The target was a Yqey-like protein from an unclassified Bosea.

Target sequence: MDTDPASTLQLRLRADLKVAMRERRAGEISCLRSLIAAIDNAQAVPLGELHQAYVVRQFGDDAVEVPRKALSDAELTGLIDREISDRTAAARELRELGQAERAARLTEEVAVIDRYVSARR

Starting minibinder sequence: MMTKEELKKEFIEDMKEANELFKKHGKDSALARFLYNRAMYKIIGSGFSKEEVKEIVERAEKVLASQ

The predicted pose of the binder on its target:
Amino acid sequence: MDTDPASTLQLRLRADLKVAMRERRAGEISCLRSLIAAIDNAQAVPLGELHQAYVVRQFGDDAVEVPRKALSDAELTGLIDREISDRTAAARELRELGQAERAARLTEEVAVIDRYVSARR
Amino acid sequence: MMTKEELKKEFIEDMKEANELFKKHGKDSALARFLYNRAMYKIIGSGFSKEEVKEIVERAEKVLASQ
């Protein structure tokens, strides 16, 4: 059966989310939900439009009317790398603001996301 | 799984924090951008219609403007 990389990853993410919920891993639950949502969103709109801060109006014009798009391996890898990079930068800013515990939580989320990058080697 | 009402409430709280960070640190705040983008991803990926997403964002903008 032909499956695209995004559908395959989302099946794994949803299975892992069920396990995390059963085991009450709250931080992992939040992270996995965010990653699933980011992939769902990329399938509904061109990737470039969602990486611009404050483009809410542009989203409303396009995203919900666009059929699901298949993501290439490269597009999916780029999306996952962006999720890691954004959290790393946010964690740095949190440390600068003296919010070390929040920064540590984002660093833990990076480690969760990184498991899916490694699995795709 | 969060309910639709819980997601709307969380969206407003995330937008409030992002807005305060933008006011204090400027639009180059990576944290503010991250919070904004994550909040958008959560509501976009939660089964809201295009019209519901617009309404959620507009309501949050009105709440922020009233501060």
């Amino acid at each position: 059966m032909d499956t695209d990389p995004a559908s395959t990853l989302q099946l794994r993410l949803r299975a892992d989310l069920k396990v995390a919920m059963r085991e009450r891993r709250a931080g992992e639950i939040s992270c996995l939900r965010s990653l699933i949502a980011a992939i769902d969103n990329a399938q509904a709109v061109p990737l470039g439009e969602l990486h611009q801060a404050y483009v809410v109006r542009q989203f409303g014009d396009d995203a919900v009317e666009v059929p699901r798009k298949a993501l290439s391996d490269a597009e999916l890898t780029g999306l996952i790398d962006r999720e890691i990079s954004d959290r790393t930068a946010a964690a740095r800013e949190l440390r600068e603001l003296g919010q070390a515990e929040r920064a540590a939580r984002l660093t833990e989320e990076v480690a969760v996301i990184d498991r899916y990058v490694s699995a795709r080697r | 799984m969060m309910t639709k009402e819980e997601l709307k409430k969380e969206f407003i709280e995330d937008m409030k924090e992002a807005n305060e960070l933008f006011k204090k640190h400027g639009k180059d705040s990576a944290l503010a951008r991250f919070l904004y983008n994550r909040a958008m991803y959560k509501i976009i990926g939660s089964g809201f219609s295009k019209e519901e997403v617009k309404e959620i964002v507009e309501r949050a903008e009105k709440v922020l403007a009233s501060q």

All structures and changes in binding described here were computed, and none was measured.

## Design 1

Binder alanine 30 and arginine 33 were both swapped to tyrosine. Ala30 had rested against target Ala89, with a backbone hydrogen bond to target Glu93, while Arg33 had no stable partner. Grafting these swaps onto the starting design greatly loosened its predicted grip. No reliable pose emerged; one possibility is that a ring could not fit where alanine had sat.

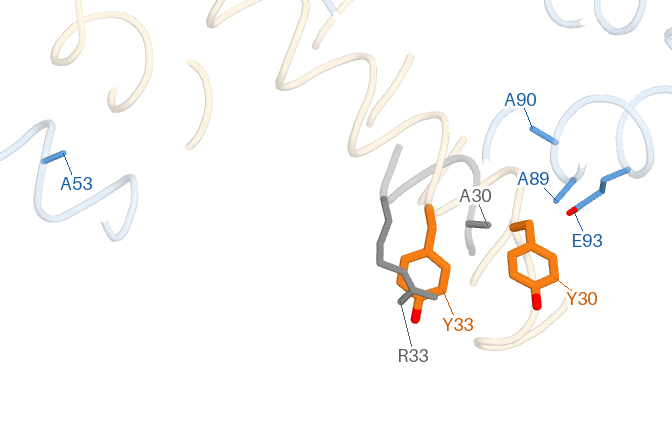
The tyrosine swaps at binder positions 30 and 33 near target Ala89 and Glu93, with old side chains gray, new ones orange and target residues blue. Only one of the repeated predictions is pictured each time, with dashes for its possible hydrogen bonds; the text goes by what most predictions agree on, which may be fewer bonds.

## Design 2

Binder leucine 35 went to glutamine and tyrosine 41 to asparagine. The leucine had grazed target Arg102, and the tyrosine had packed against target Ala38. In terms of predicted binding, this was a step backward from the starting design. Gln35 lost touch and the new asparagine made only glancing contacts. The shifted pose also brought binder Arg38 near target Arg87, a potentially repulsive pairing.

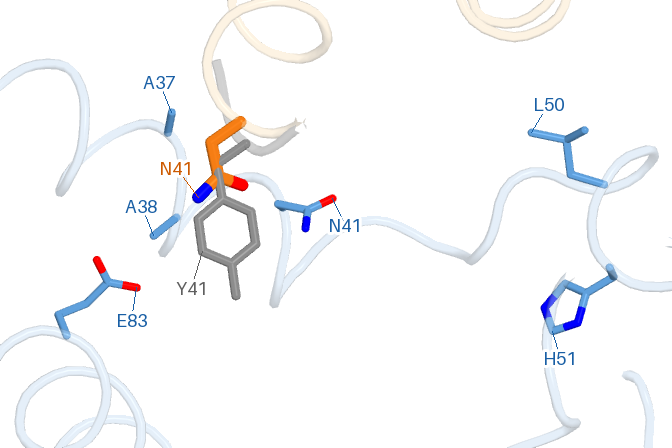
Tyrosine 41 to asparagine, near target Ala37, Ala38 and Asn41.

## Design 3

Binder histidine 25 went to arginine and leucine 35 to isoleucine. They had only brushed target Leu97 and Arg102, respectively. These swaps were predicted to help binding, and the design became the current lead. Arg25 packed against target Glu93 and Leu97 and formed salt bridges with target Glu93 and Glu96, while Ile35 remained peripheral. A long, positive side chain appeared to suit this acidic patch.

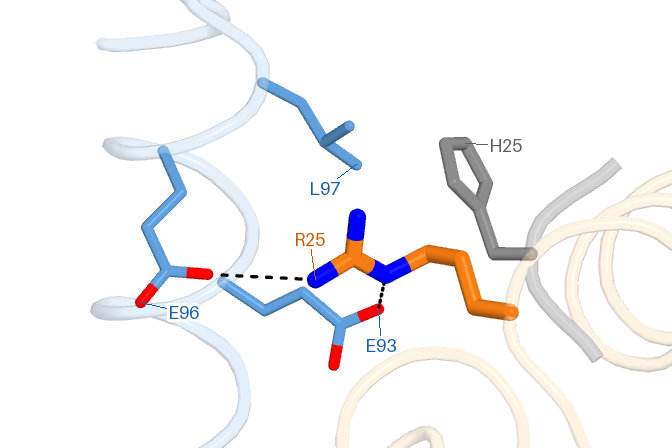
Histidine 25 to arginine, beside target Glu93, Glu96 and Leu97.

## Design 4

Binder leucine 31 went to methionine and isoleucine 35 to valine. Leu31 had packed against target Glu93 and Leu94, its backbone hydrogen-bonded to the glutamate, and Ile35 had skimmed target Arg102. Predicted binding deteriorated sharply versus the current lead. The pose moved and Val35 lost contact, but Met31 kept the same partners, so the contacts did not explain so large a loss.

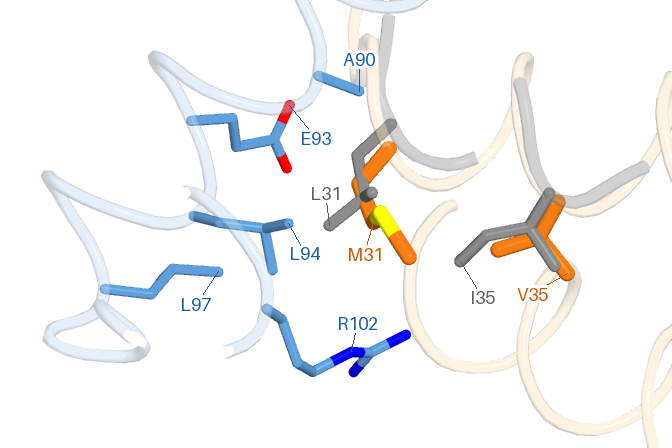
Leucine 31 to methionine and isoleucine 35 to valine, with target Glu93, Leu94 and Arg102.

## Design 5

Binder leucine 21 went to glutamine and leucine 31 to tryptophan. Leu21 had lightly touched target Glu93 and Leu97, while Leu31 had sat against target Glu93 and Leu94. Grafting the pair onto the current lead greatly weakened its modelled hold. Gln21 remained marginal, and Trp31 additionally reached target Arg102 and Leu106. Its bulk may have forced the accompanying change in pose.

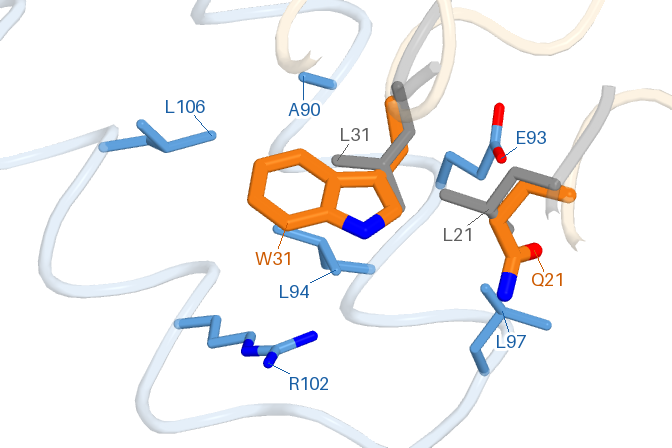
Leucine 31 to tryptophan and leucine 21 to glutamine, near target Glu93, Leu94, Arg102 and Leu106.

## Design 6

Binder lysine 42 went to leucine and leucine 64 to valine. Lys42 had grazed target Ser30, and Leu64 had made no lasting contact. For predicted binding, this was an improvement, and the design became the current lead. Leu42 packed against target Arg33 and Ser34, while Val64 stayed off the interface. Replacing a positive charge with a nonpolar group beside the target arginine probably helped.

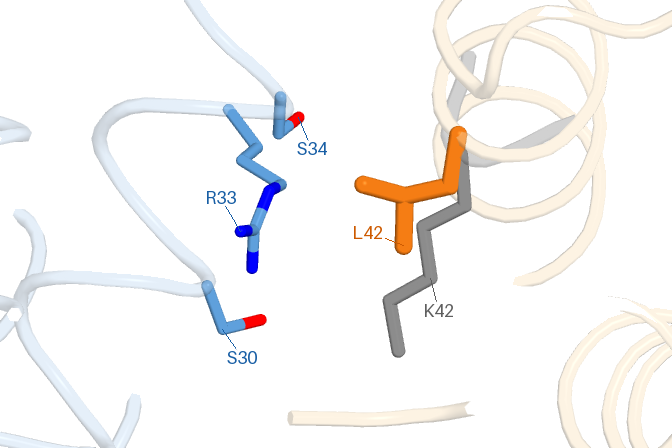
Lysine 42 to leucine, beside target Ser30, Arg33 and Ser34.

## Design 7

Binder tyrosine 41 went to alanine, isoleucine 44 to asparagine and glycine 45 to alanine. The tyrosine had lain against target Ala37, Ala38 and Asn41; the isoleucine had just reached that asparagine, and the glycine target Ala37. Together the swaps aided computed binding, giving a new current lead. In the adjusted pose, the Ala41 backbone hydrogen-bonded to target Asn41, Ala45 packed against target Ala37, and Asn44 stayed marginal. Small, helix-favoring alanines may have allowed a closer fit, although no swap was isolated.

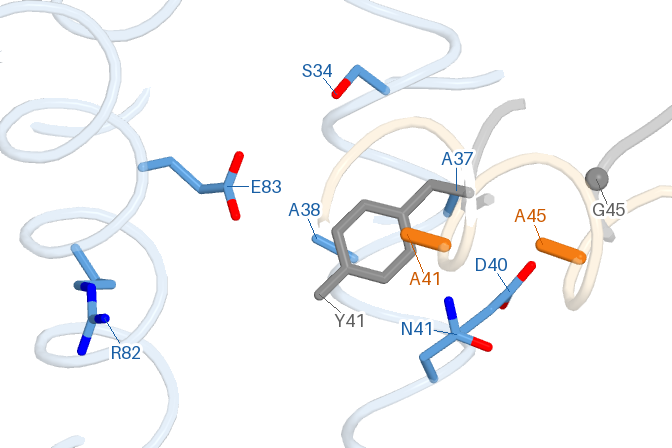
Tyrosine 41 and glycine 45 to alanine, near target Ala37, Ala38 and Asn41.

## Design 8

Binder methionine 15 went to leucine, alanine 32 to glycine and serine 66 to alanine. None had touched the target consistently. Modelled binding declined relative to the current lead. The new residues also made no contact, but the pose shifted and binder Met1 left target Met21. The effect was presumably indirect, perhaps through glycine destabilizing the binder's second helix.

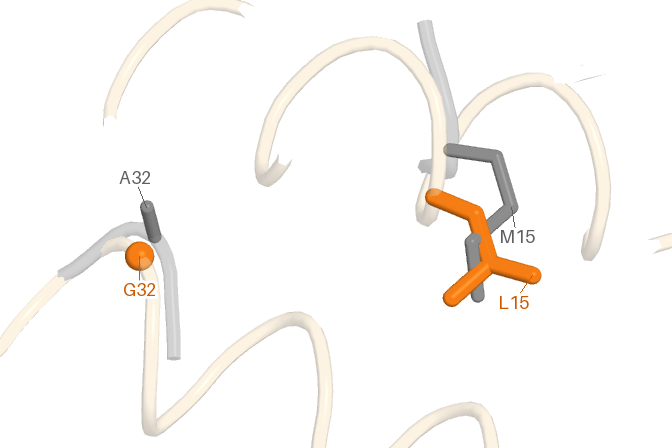
Methionine 15 to leucine and alanine 32 to glycine, with no target residue close enough to draw.

## Design 9

Binder asparagine 44 went to lysine and alanine 45 to isoleucine. Asn44 had brushed target Asn41, and Ala45 had packed against target Ala37. Adding these swaps to the current lead loosened its predicted grip. Both new residues packed against those same partners, but the pose moved and binder Met1 lost target Met21. The branched isoleucine may have held the helices apart.

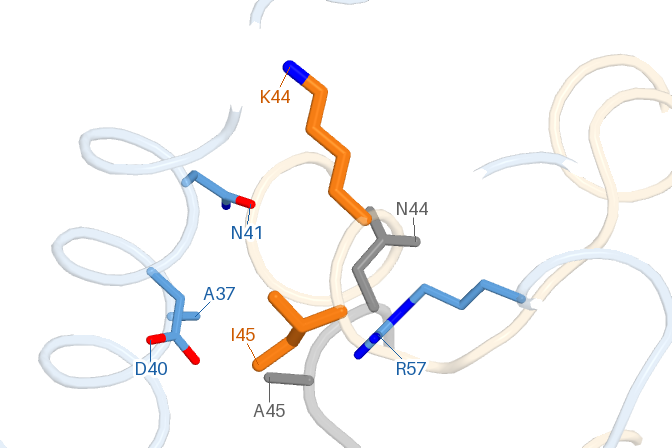
Alanine 45 to isoleucine and asparagine 44 to lysine, near target Ala37 and Asn41.

## Design 10

Binder leucine 7 went to arginine, alanine 32 to leucine and phenylalanine 34 to valine. Leu7 had grazed target Arg33, Ala32 had no partner, and Phe34 had packed against target Asp86, Arg87, Ala90 and Leu106. In terms of predicted binding, this was a long step backward. Val34 kept those neighbors but probably filled the site poorly, and Arg7 placed a like charge beside target Arg33. The binder shifted, gaining a salt bridge to target Asp86 but losing packing at its Met1, Arg25 and Arg38.

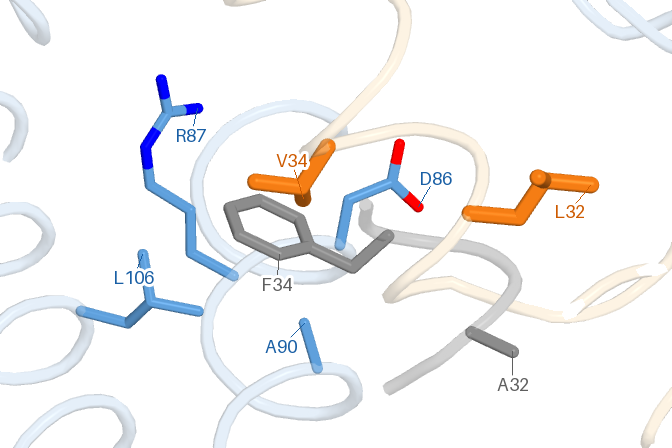
Phenylalanine 34 to valine and alanine 32 to leucine, with target Asp86, Arg87, Ala90 and Leu106.

## Design 11

Binder glutamate 17 went to tyrosine and phenylalanine 34 to valine. Glu17 had formed a salt bridge with target Arg102, and Phe34 had occupied the site between target Asp86 and Leu106. The swaps were predicted to hurt binding badly. Tyr17 made only fleeting contacts, Val34 no longer reached target Leu106, and the pose moved. Losing either the charge pair or the ring could have been responsible.

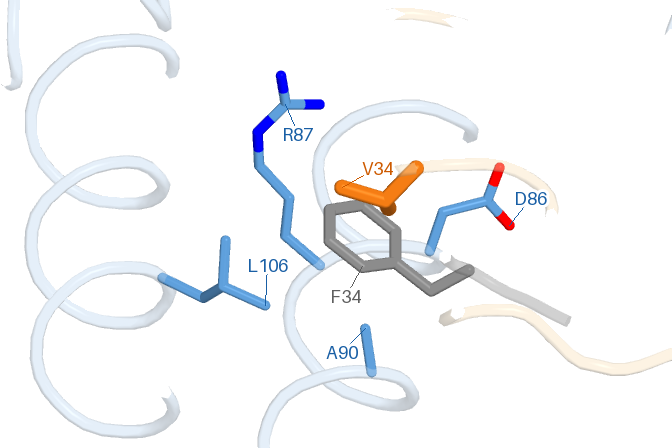
Phenylalanine 34 to valine, among target Asp86, Arg87, Ala90 and Leu106.

## Design 12

Binder arginine 25 went to lysine and phenylalanine 34 to methionine. Arg25 had engaged target Glu93, Glu96 and Leu97, and the reach of Phe34 had included target Arg87. Computed binding fell below that of the current lead. Lys25 retained only packing against target Glu93, and Met34 lost target Arg87. Positive charge and hydrophobicity alone seemed insufficient to replace the broad, flat groups of arginine and phenylalanine.

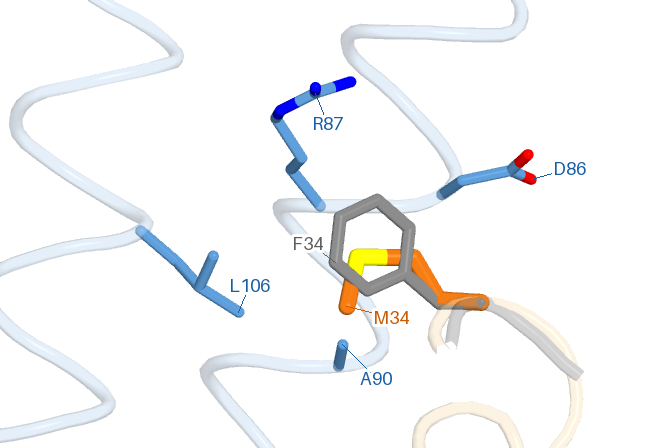
Phenylalanine 34 to methionine, with target Asp86, Arg87, Ala90 and Leu106.

## Design 13

Binder methionine 2 went to valine, glutamate 17 to tyrosine and leucine 31 to methionine. Met2 had skimmed target Arg33, Glu17 had paired with target Arg102, and Leu31 had contacted target Glu93 and Leu94. Grafting these onto the current lead markedly weakened its predicted grip. Tyr17 offered target Arg102 a hydrogen bond and packing, Met31 leaned toward target Ala90 and Leu106, and binder Arg38 lost its salt bridge to target Glu109. The new contacts apparently did not compensate for the missing charge pairs.

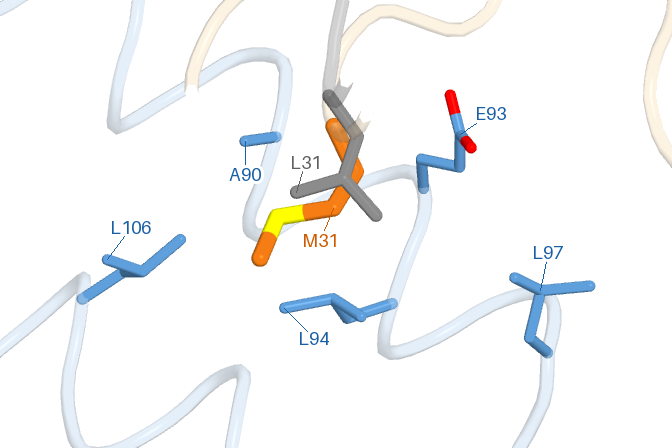
Leucine 31 to methionine, near target Ala90, Glu93, Leu94 and Leu106.

## Design 14

Binder arginine 25 went back to histidine and leucine 42 to lysine. Arg25 had bridged target Glu93 and Glu96, and Leu42 had rested on target Arg33. For modelled binding, this was a setback. His25 packed only against target Leu97, and Lys42 merely grazed target Ala37. This supported the value of the earlier swaps without separating their contributions.

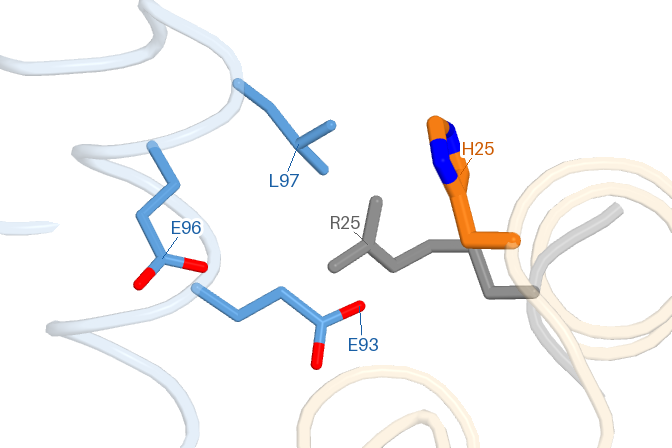
Arginine 25 to histidine, beside target Glu93, Glu96 and Leu97.

## Design 15

Binder methionine 1 went to tyrosine and leucine 31 to tryptophan. Met1 had packed against target Met21, and Leu31 against target Glu93 and Leu94. These swaps were predicted to harm binding severely. Tyr1 kept its partner and Trp31 added target Ala90 and Arg102, but the binder's salt bridges to target Glu96 and Glu109 disappeared. The large ring may have disturbed the surrounding fit.

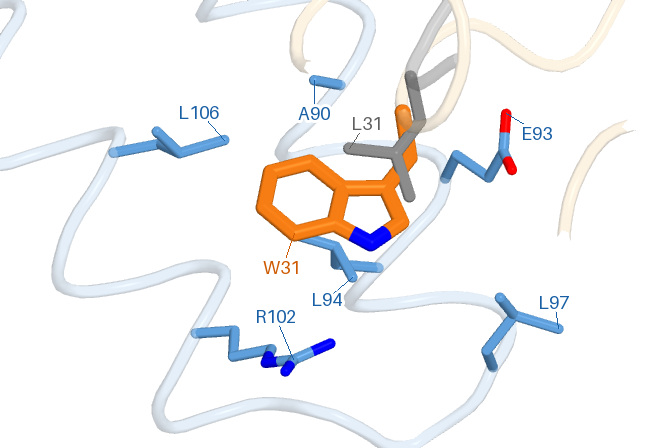
Leucine 31 to tryptophan, among target Ala90, Glu93, Leu94 and Arg102.

## Design 16

Binder phenylalanine 34 went to tyrosine and asparagine 44 to arginine. Phe34 had lain against target Asp86, Arg87, Ala90 and Leu106, and Asn44 had brushed target Asn41. Predicted binding held roughly steady, and the current lead was kept. Both new residues reproduced the old contacts, suggesting that the ring mattered at position 34 and that an added hydroxyl was tolerated.

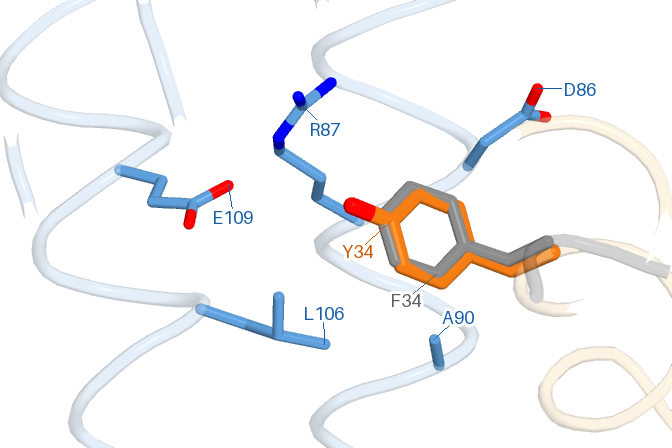
Phenylalanine 34 to tyrosine, with target Asp86, Arg87, Ala90, Leu106 and Glu109.

Design 7, which retained the swaps from designs 3 and 6, was the best overall. It had a confidently modelled interface and was predicted to bind far better than the starting design.

Final sequence: MMTKEELKKEFIEDMKEANELFKKRGKDSALARFIYNRAMALINASGFSKEEVKEIVERAEKVVASQ

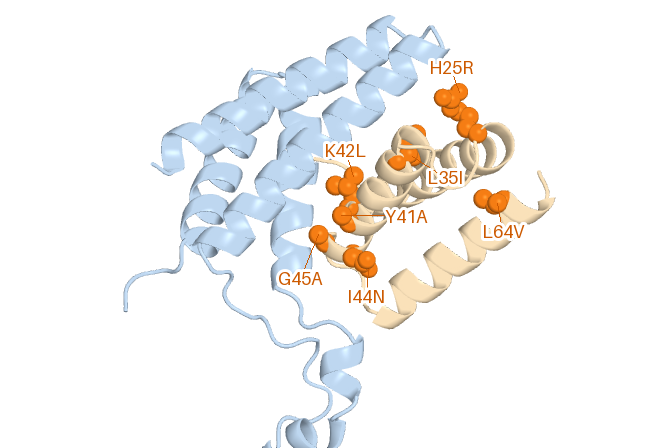
The final complex, with the target pale blue, the binder pale orange and side chains that differ from the start as orange spheres.

The predictions favored a binder with an aromatic ring at position 34, against target Ala90 and Leu106, and leucine at 31, against target Leu94. Binder residues 29 to 31 hydrogen-bonded to target Glu93. Complementary charges surrounded this core: binder Arg25 with target Glu93 and Glu96, binder Glu17 with target Arg102, binder Arg38 with target Glu109, and binder Glu10 with target Arg33. The models also preferred leucine at binder position 42 and small residues at 30, 41 and 45.

Designs with methionine or tryptophan at 31, a nonaromatic residue at 34, broken salt bridges or added positive charge near target Arg33 were predicted to bind less well. Because swaps were always made in groups, these preferences remained inferences.